# Reshaping a minibinder against a Jiangella cyclophilin-like protein

The target was a cyclophilin-like domain-containing protein from Jiangella.

Target sequence: MTTLRITIDGVTAVAELKDAAAPNGVAAVLAALPLQTRVVHASRSGNCAVVHDGALRDEAAGIEGQVSMYYPGMVAYDPVRGYLVLAYGQGQARSTTGTHWVTYLGDVVDNAAELAAKLQDTRDRGALDVLIEQGE

Starting binder sequence: MEYKSENVKKAVIKRYGNGSSAVIDIELKSGYILPVMVDNAQGLTEEMVKKSKIDLKPVEVKGVPLIRVIIKLPDGTKIKQFLLDDQ

Predicted starting complex, target first:
């Protein structure tokens, strides 16, 4: 079971990834780790924030298990834009050109409420530092 | 497209859930929408948003280009939020 450790402002959460359903997206994200970068709020998409980093861009990974809607604790991956999406509520994958598809990559399974609070803080603080590491 | 206060056409509030959550859609003259999420919005009326003054400024926070939005309500209260433009 592939996991991620996601740390923001001293809060560490664990997400479990969909190795079987999204093998290319999992591989692409792991190839970028450890990743020390920024997480920013994605207001156009609702209650979510994105880790936007060029290291996450991998168009060859494609979209696996095409989804466009977010729920609390969902982890999604947009390989074209280089976004790891961390949803803390209801949302939808949207850009200035409309709704698009993303990969359902996994779910936050530990410390989800504390992570959600930090993700929401990006609204008021603009951007926060985030560290993403492979777990276990 | 320029994220400047002079390019704001109008602002409209939309409510979700039990009305405690809202989004203020700031429409630019170009037609672009900048959504500002608001918690605890029960006292925030459509008329207050319509009469608000809106300040937009491109900024950089920790190396990330963002749009700083300040909505000044008629009662002097301010809502401040940073937006990522191209999700």
């Amino acid at each position: 079971m592939t996991t991620l450790r996601i740390t923001i402002d001293g809060v560490t959460a664990v997400a479990e990834l969909k190795d079987a359903a999204a093998p290319n997206g999992v591989a692409a994200v792991l190839a970028a780790l450890p990743l020390q970068t920024r997480v920013v709020h994605a207001s156009r998409s609702g209650n979510c924030a994105v880790v936007h980093d060029g290291a996450l861009r991998d168009e060859a990974a494609g979209i696996e298990g095409q989804v466009s809607m977010y729920y609390p604790g969902m982890v999604a991956y947009d390989p074209v834009r280089g976004y790891l999406v961390l949803a803390y509520g209801q949302g939808q994958a949207r850009s200035t050109t409309g709704t698009h598809w993303v990969t359902y990559l996994g779910d936050v399974v530990d410390n989800a409420a504390e992570l959600a609070a930090k993700l929401q803080d990006t609204r008021d603080r603009g951007a926060l530092d985030v560290l993403i590491e492979q777990g276990e | 497209m320029e994220y400047k206060s002079e390019n704001v056409k109008k602002a409209v509030i939309k409510r979700y859930g039990n009305g405690s959550s809202a989004v203020i859609d700031i429409e630019l003259k170009s037609g672009y929408i900048l959504p500002v999420m608001v918690d605890n919005a029960q006292g925030l009326t459509e008329e207050m948003v319509k009469k608000s003054k809106i300040d937009l400024k491109p900024v950089e926070v920790k190396g990330v280009p963002l749009i700083r939005v300040i909505i000044k309500l008629p009662d002097g209260t301010k809502i401040k939020q940073f937006l990522l433009d191209d999700q």

All structures and binding effects described here were predicted by computation, and none was measured at the bench.

## The binder's last strands and tail

The first round made the change F82R in the binder's sixth strand, and predicted binding was weaker. In the parent, meaning the best design so far, F82 formed a backbone-to-backbone hydrogen bond with target R123 and laid its ring against D124, R125 and G126, where a helix ends. The arginine variant could not be placed reliably on the target. A flexible, positive side chain was probably a poor substitute for a flat ring beside the target's own arginines.

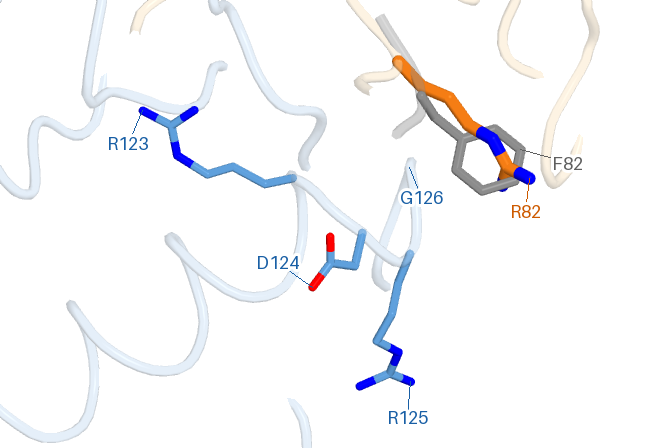
F82R beside target R123, D124, R125 and G126, with the old side chain gray, the new one orange and target residues blue. These views use one predicted model apiece and draw its polar contacts as dashes; the text goes by what most predictions agree on, which may be fewer bonds.

Round 2 tried D86H in the binder's tail, which ranked lower than the parent. D86 had only grazed target Y83 and T96, yet with histidine the binding geometry became uncertain. Such light contacts did not explain the result, though losing a negative charge near an arginine-rich surface may have mattered.

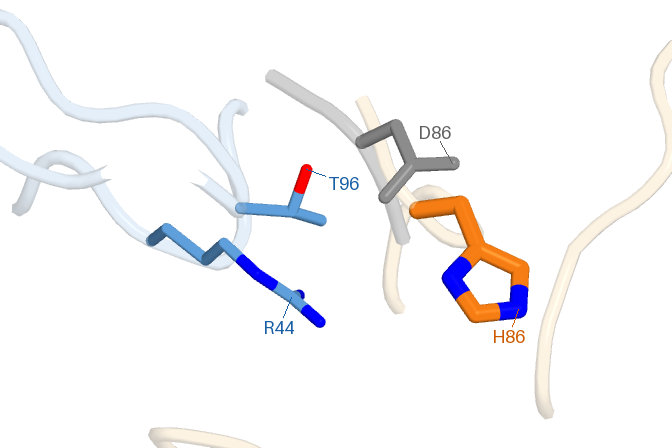
D86H with target R44 and T96.

With L66S, in the binder's fifth strand, round 3 came out behind in the prediction. The leucine had rested against target G126, and the serine variant had no well-defined position. Glycine leaves the backbone exposed for a neighbor to cover, and a small polar serine was probably too short to do so.

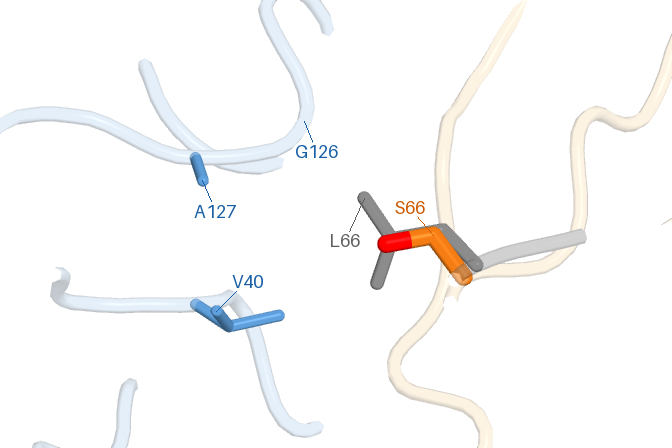
L66S with target V40, G126 and A127.

Round 4 combined S21R in the binder's second strand with D85P in its tail, and predicted binding was stronger. S21 had made no lasting contact, while the new arginine just brushed target N47. D85 had formed a salt bridge with target R44, which proline gave up without finding another partner.

The contacts therefore offered little explanation. Proline restricts the backbone and might have helped shape the tail, but neither change was tested alone. Both were carried into the new parent.

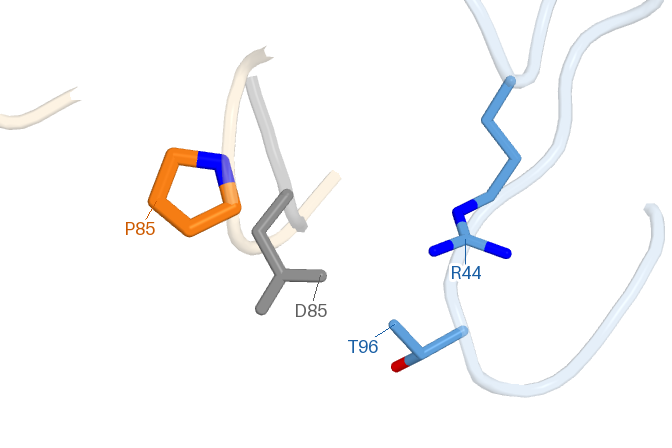
D85P with target R44 and T96.

## The central strand and its flanks

Round 5 paired M37F in the binder's third strand with Q87N at its C-terminus, and the variant ranked far lower. M37 had lain against target S43 and G46. Q87 had nestled against target A42 and R44, hydrogen-bonding to the backbone of R44. With both replaced, no dependable arrangement of the complex emerged. A rigid ring may have crowded the first site, or the shorter amide may have fallen short at the second.

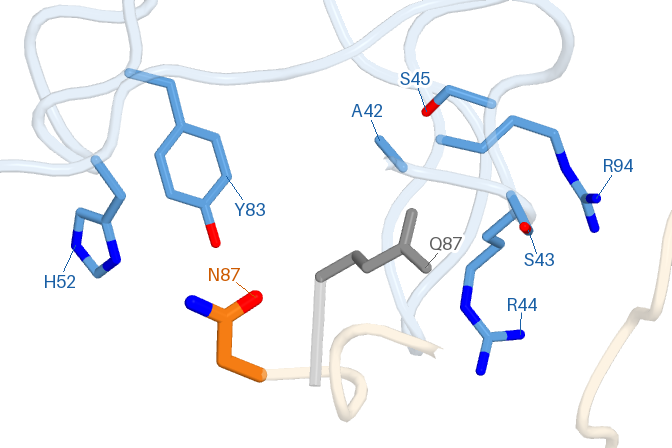
Q87N, laid onto the parent's pose, with target A42, S43, R44, S45, H52, Y83 and R94.

F82N, in round 6, was predicted to destabilize the complex greatly. The parent's phenylalanine still covered target D124 through G126 and bonded to the R123 backbone, whereas the asparagine variant could not be docked with confidence. Asparagine has the same main-chain groups, so this second result at the position pointed to the side chain's broad nonpolar face as important.

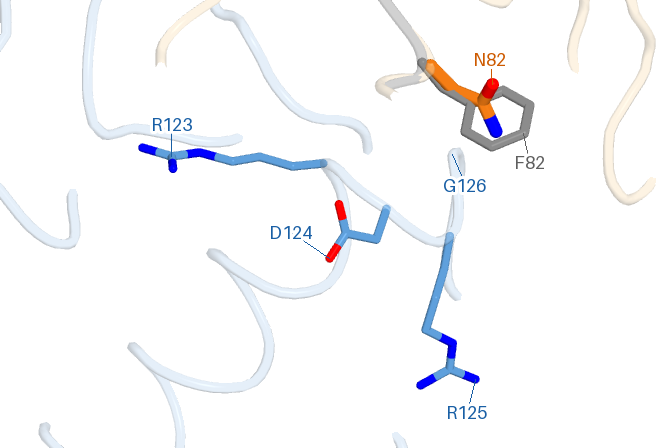
F82N, laid onto the parent's pose, with target R123, D124, R125 and G126.

In round 7, the binder changes K62N and D86F together made predicted binding much weaker. From its loop, K62 had hydrogen-bonded through the backbone to target R38, lain along R38, A127, L128 and D129, and formed a salt bridge with D129. D86 had only skimmed target Y83 and T96.

The variant's placement was unresolved. Asparagine has neither lysine's reach nor its charge, which suggested one cause. However, replacing D86 had already proved costly by itself, so either change could have contributed.

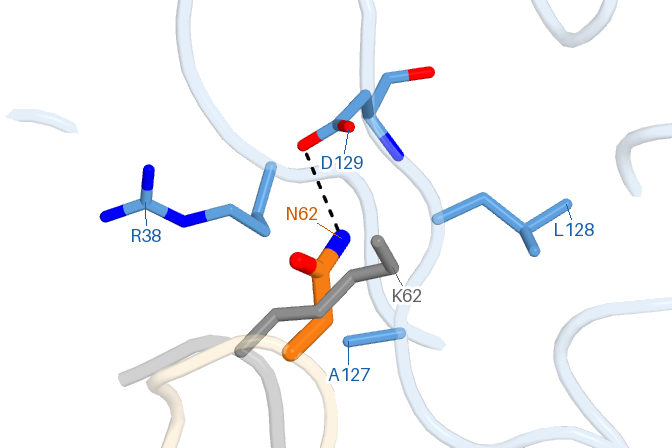
K62N with target R38, A127, L128 and D129.

Round 8 made the single binder change M37A and fell far behind in the prediction. Methionine had reached target S43 and G46, and trimming it to a methyl group left the binder without a convincing position. The site apparently needed a side chain long enough to meet the target.

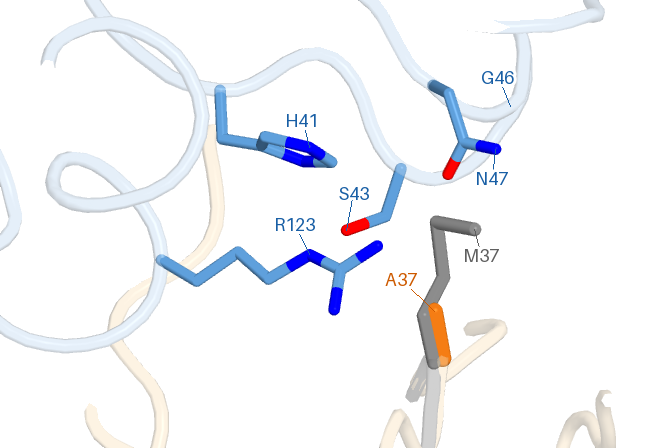
M37A, laid onto the parent's pose, with target H41, S43, G46, N47 and R123.

## Around the sixth strand

Round 9 introduced L83I in the binder's sixth strand, which was predicted to stabilize the complex. Leucine and isoleucine both made only glancing contact with target S43, and the differences appeared elsewhere. Binder Q87 gained hydrogen bonds to target S45 and the backbone of R94. Meanwhile, binder Y32 lost a hydrogen bond to target R44, and binder P35 lost contact with S43.

Isoleucine branches close to the backbone and favors strands, so it may have steadied the segment leading into the tail. The change was kept in the parent.

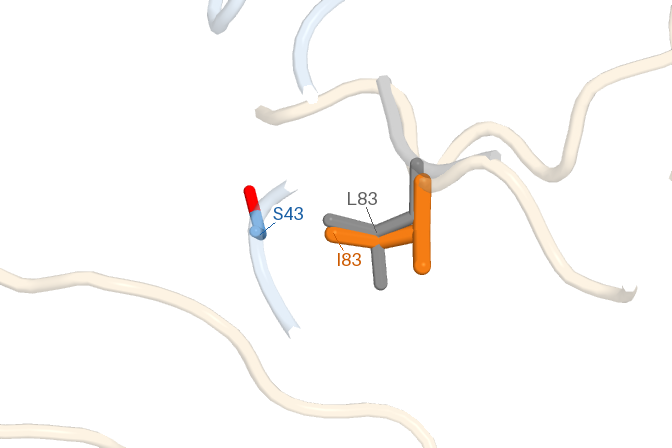
L83I beside target S43.

The binder change F82W followed in round 10 and ranked lower. Tryptophan preserved the backbone hydrogen bond with target R123 and the packing against D124, R125 and G126, while binder P35 regained contact with S43. No lost contact accounted for the decline. The larger ring may simply have fitted less comfortably, so being aromatic did not seem sufficient.

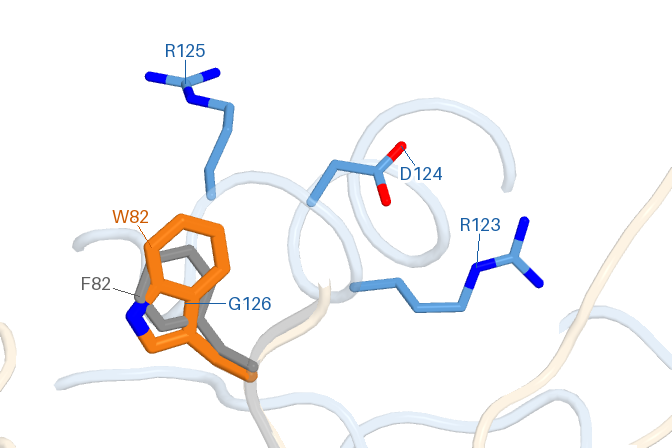
F82W with target R123, D124, R125 and G126.

Round 11 changed the binder by D39E, L66K and F82Y, and predicted binding was far weaker. D39 had hydrogen-bonded to target Q120 and formed a salt bridge with R123. L66 and F82 had both met target G126, with F82 also holding the preceding helix end.

The variant yielded no trustworthy model of the complex. Glutamate lengthened the acidic side chain, while lysine and tyrosine brought a charge and a hydroxyl to a previously nonpolar patch of the binder. Their separate effects could not be distinguished.

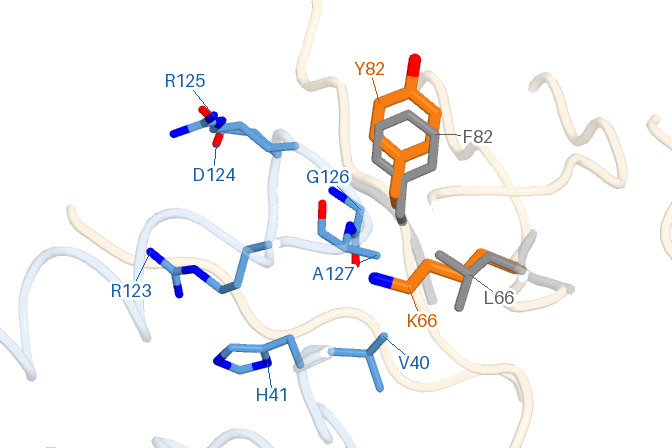
F82Y and L66K, laid onto the parent's pose, with target V40, H41, R123, D124, R125, G126 and A127.

L44I, the binder loop change of round 12, left predicted binding essentially unchanged. Neither side chain made sustained contact with the target, consistent with a conservative swap away from the interface. The parent kept its leucine.

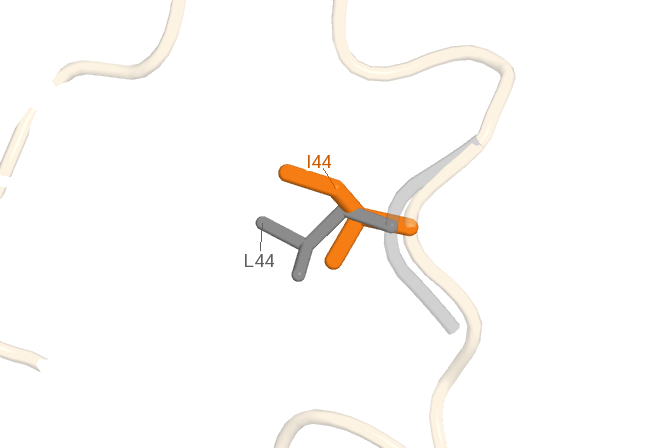
L44I, with no target residue close enough to be drawn.

## The third strand and the target's H41–N47 segment

Round 13 brought together the binder changes I33D, M37Q and L84V, and came out behind in the prediction. D33 kept isoleucine's backbone hydrogen bond to target R44 and added a salt bridge. Where M37 had touched target S43, G46, N47 and R123, glutamine hydrogen-bonded to the S43 backbone and stayed against G46 and R123. V84 met target V40 as leucine had.

Elsewhere, binder P35 and I83 settled against target S43, but binder V61 left G126, and Q87 lost its packing and hydrogen bond with R44. Those losses may have outweighed the new polar contacts, although no one change could be blamed.

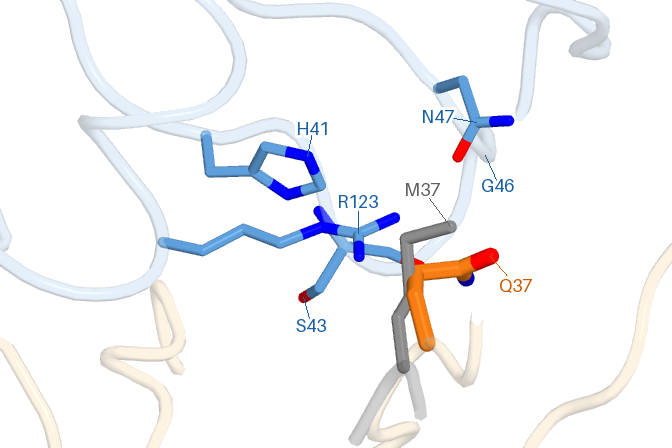
M37Q with target H41, S43, G46, N47 and R123.

For round 14, the binder took D39F and V61I, and ranked far below the parent. D39 had engaged target Q120 and R123, while V61, in the fourth strand, had sat against G126 and A127. The prediction could not settle on how this variant would sit. Phenylalanine cannot replace aspartate's salt bridge or side-chain hydrogen bond, making it the more obvious suspect, but the larger isoleucine may also have crowded its site.

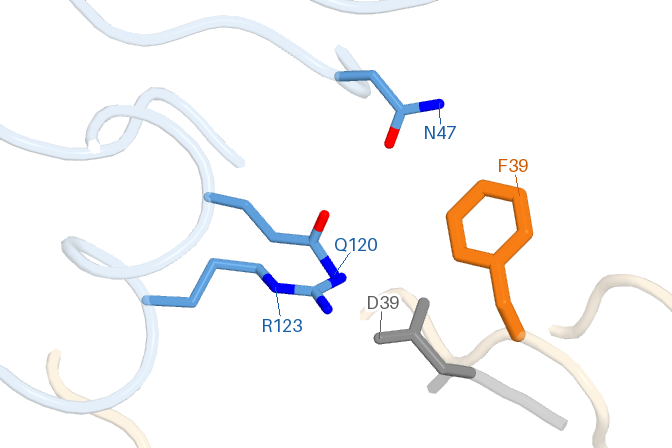
D39F, laid onto the parent's pose, with target N47, Q120 and R123.

Round 15 combined S5P, V23D and M37N in the binder, and predicted binding was much stronger. Position 5 stayed clear of the target before and after. V23 had had no regular partner, while D23 came lightly against target R94, an oppositely charged neighbor.

N37 gave up methionine's contacts with target N47 and R123 but remained against S43 and G46, and it hydrogen-bonded to H41 and the S43 backbone. Binder Y32 also recovered its hydrogen bond to target R44, P35 gained a backbone hydrogen bond to S43, and I83 moved snugly against S43.

A compact amide plausibly suited this polar site, reaching partners that alanine could not and making a bond to H41 that glutamine had not. Still, M37N was never tested alone, so the gain belonged to the combination. All three changes entered the parent.

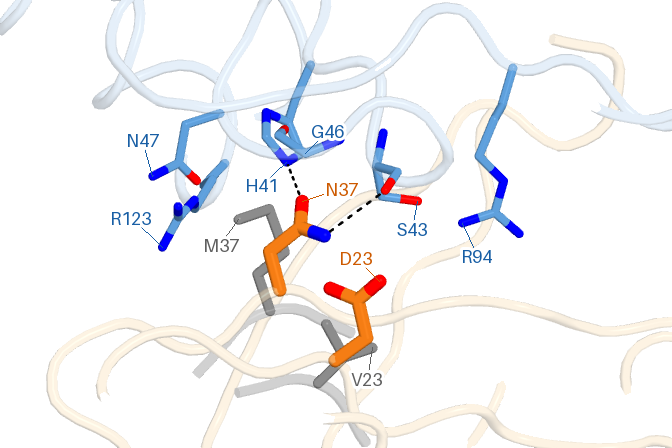
M37N and V23D with target H41, S43, G46, N47, R94 and R123.

## The rim of the interface

In round 16, K78R in the binder's sixth strand ranked about level with the parent. Both residues were positively charged and neither engaged the target persistently, so the interface had little reason to respond. The change was not retained.

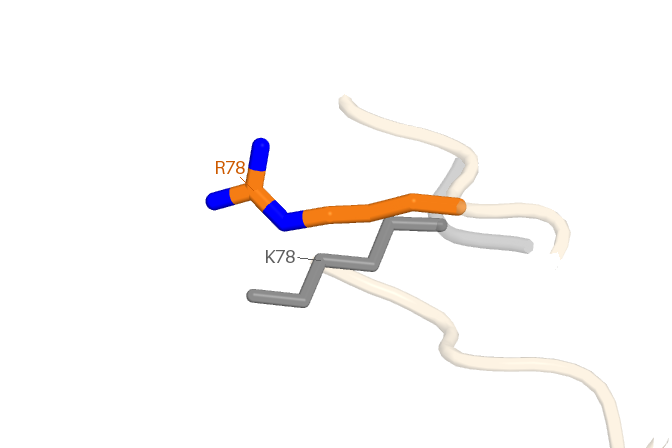
K78R, with no target residue near enough to be shown.

Round 17 tested K4T, K14R and Y32E in the binder, with no clear difference in predicted binding. Position 4 remained out of contact, and R14, like K14, left a positive charge near target R94. Y32 had hydrogen-bonded to target R44 and leaned against T96, and glutamate exchanged these contacts for a salt bridge with R44.

Binder L84 and P85 gained backbone hydrogen bonds to R44, while I83 lost its packing against target S43. The gains and losses may have roughly cancelled, and the parent stood.

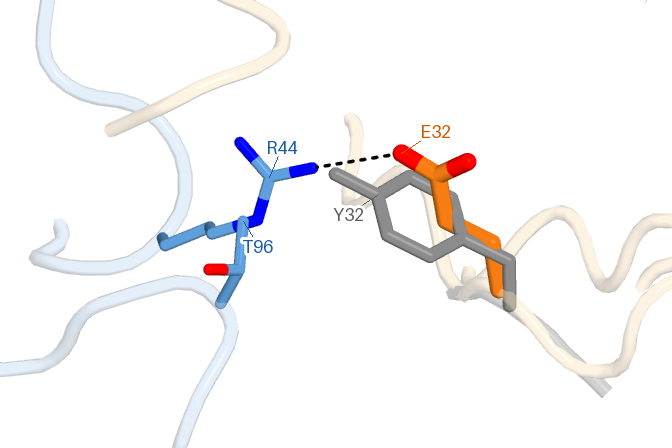
Y32E with target R44 and T96.

## What this target wants from a binder

The best design was the one from round 15, carrying S5P, S21R, V23D, M37N, L83I and D85P. It ranked far above the start, and its interface was predicted with confidence.

Final binder sequence: MEYKPENVKKAVIKRYGNGSRADIDIELKSGYILPVNVDNAQGLTEEMVKKSKIDLKPVEVKGVPLIRVIIKLPDGTKIKQFILPDQ

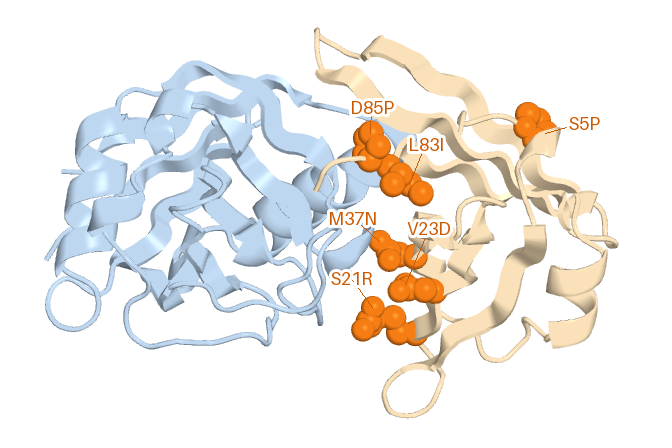
The whole final complex, with the target pale blue, the binder pale orange and the side chains that differ from the start as orange spheres.

At the target's R123–G126 helix end, the predictions favored nonpolar cover of the right size. Phenylalanine at binder position 82 outranked arginine, asparagine and tryptophan, and leucine at 66 outranked serine. Binder V61, V64 and L84 extended that cover over target A127, R38 and V40.

Along target H41–R44, the predictions favored close hydrogen bonding, much of it to the backbone. The best design used a compact asparagine at binder position 37, the backbones of I33 and P35, and Y32. Strand-favoring I83 accompanied a tail in which Q87 reached target S43, R44, S45, R94 and T96.

The favored designs also kept binder D39 opposite target R123 and binder K62 opposite target D129, though these were only ever replaced alongside other changes. The predictions argued against shrinking position 37 to alanine, altering F82 or replacing D86, despite its faint contacts. They also gave no reason to chase salt bridges with target R44: variants that added one ranked level or lower, while the variant that gave one up ranked higher.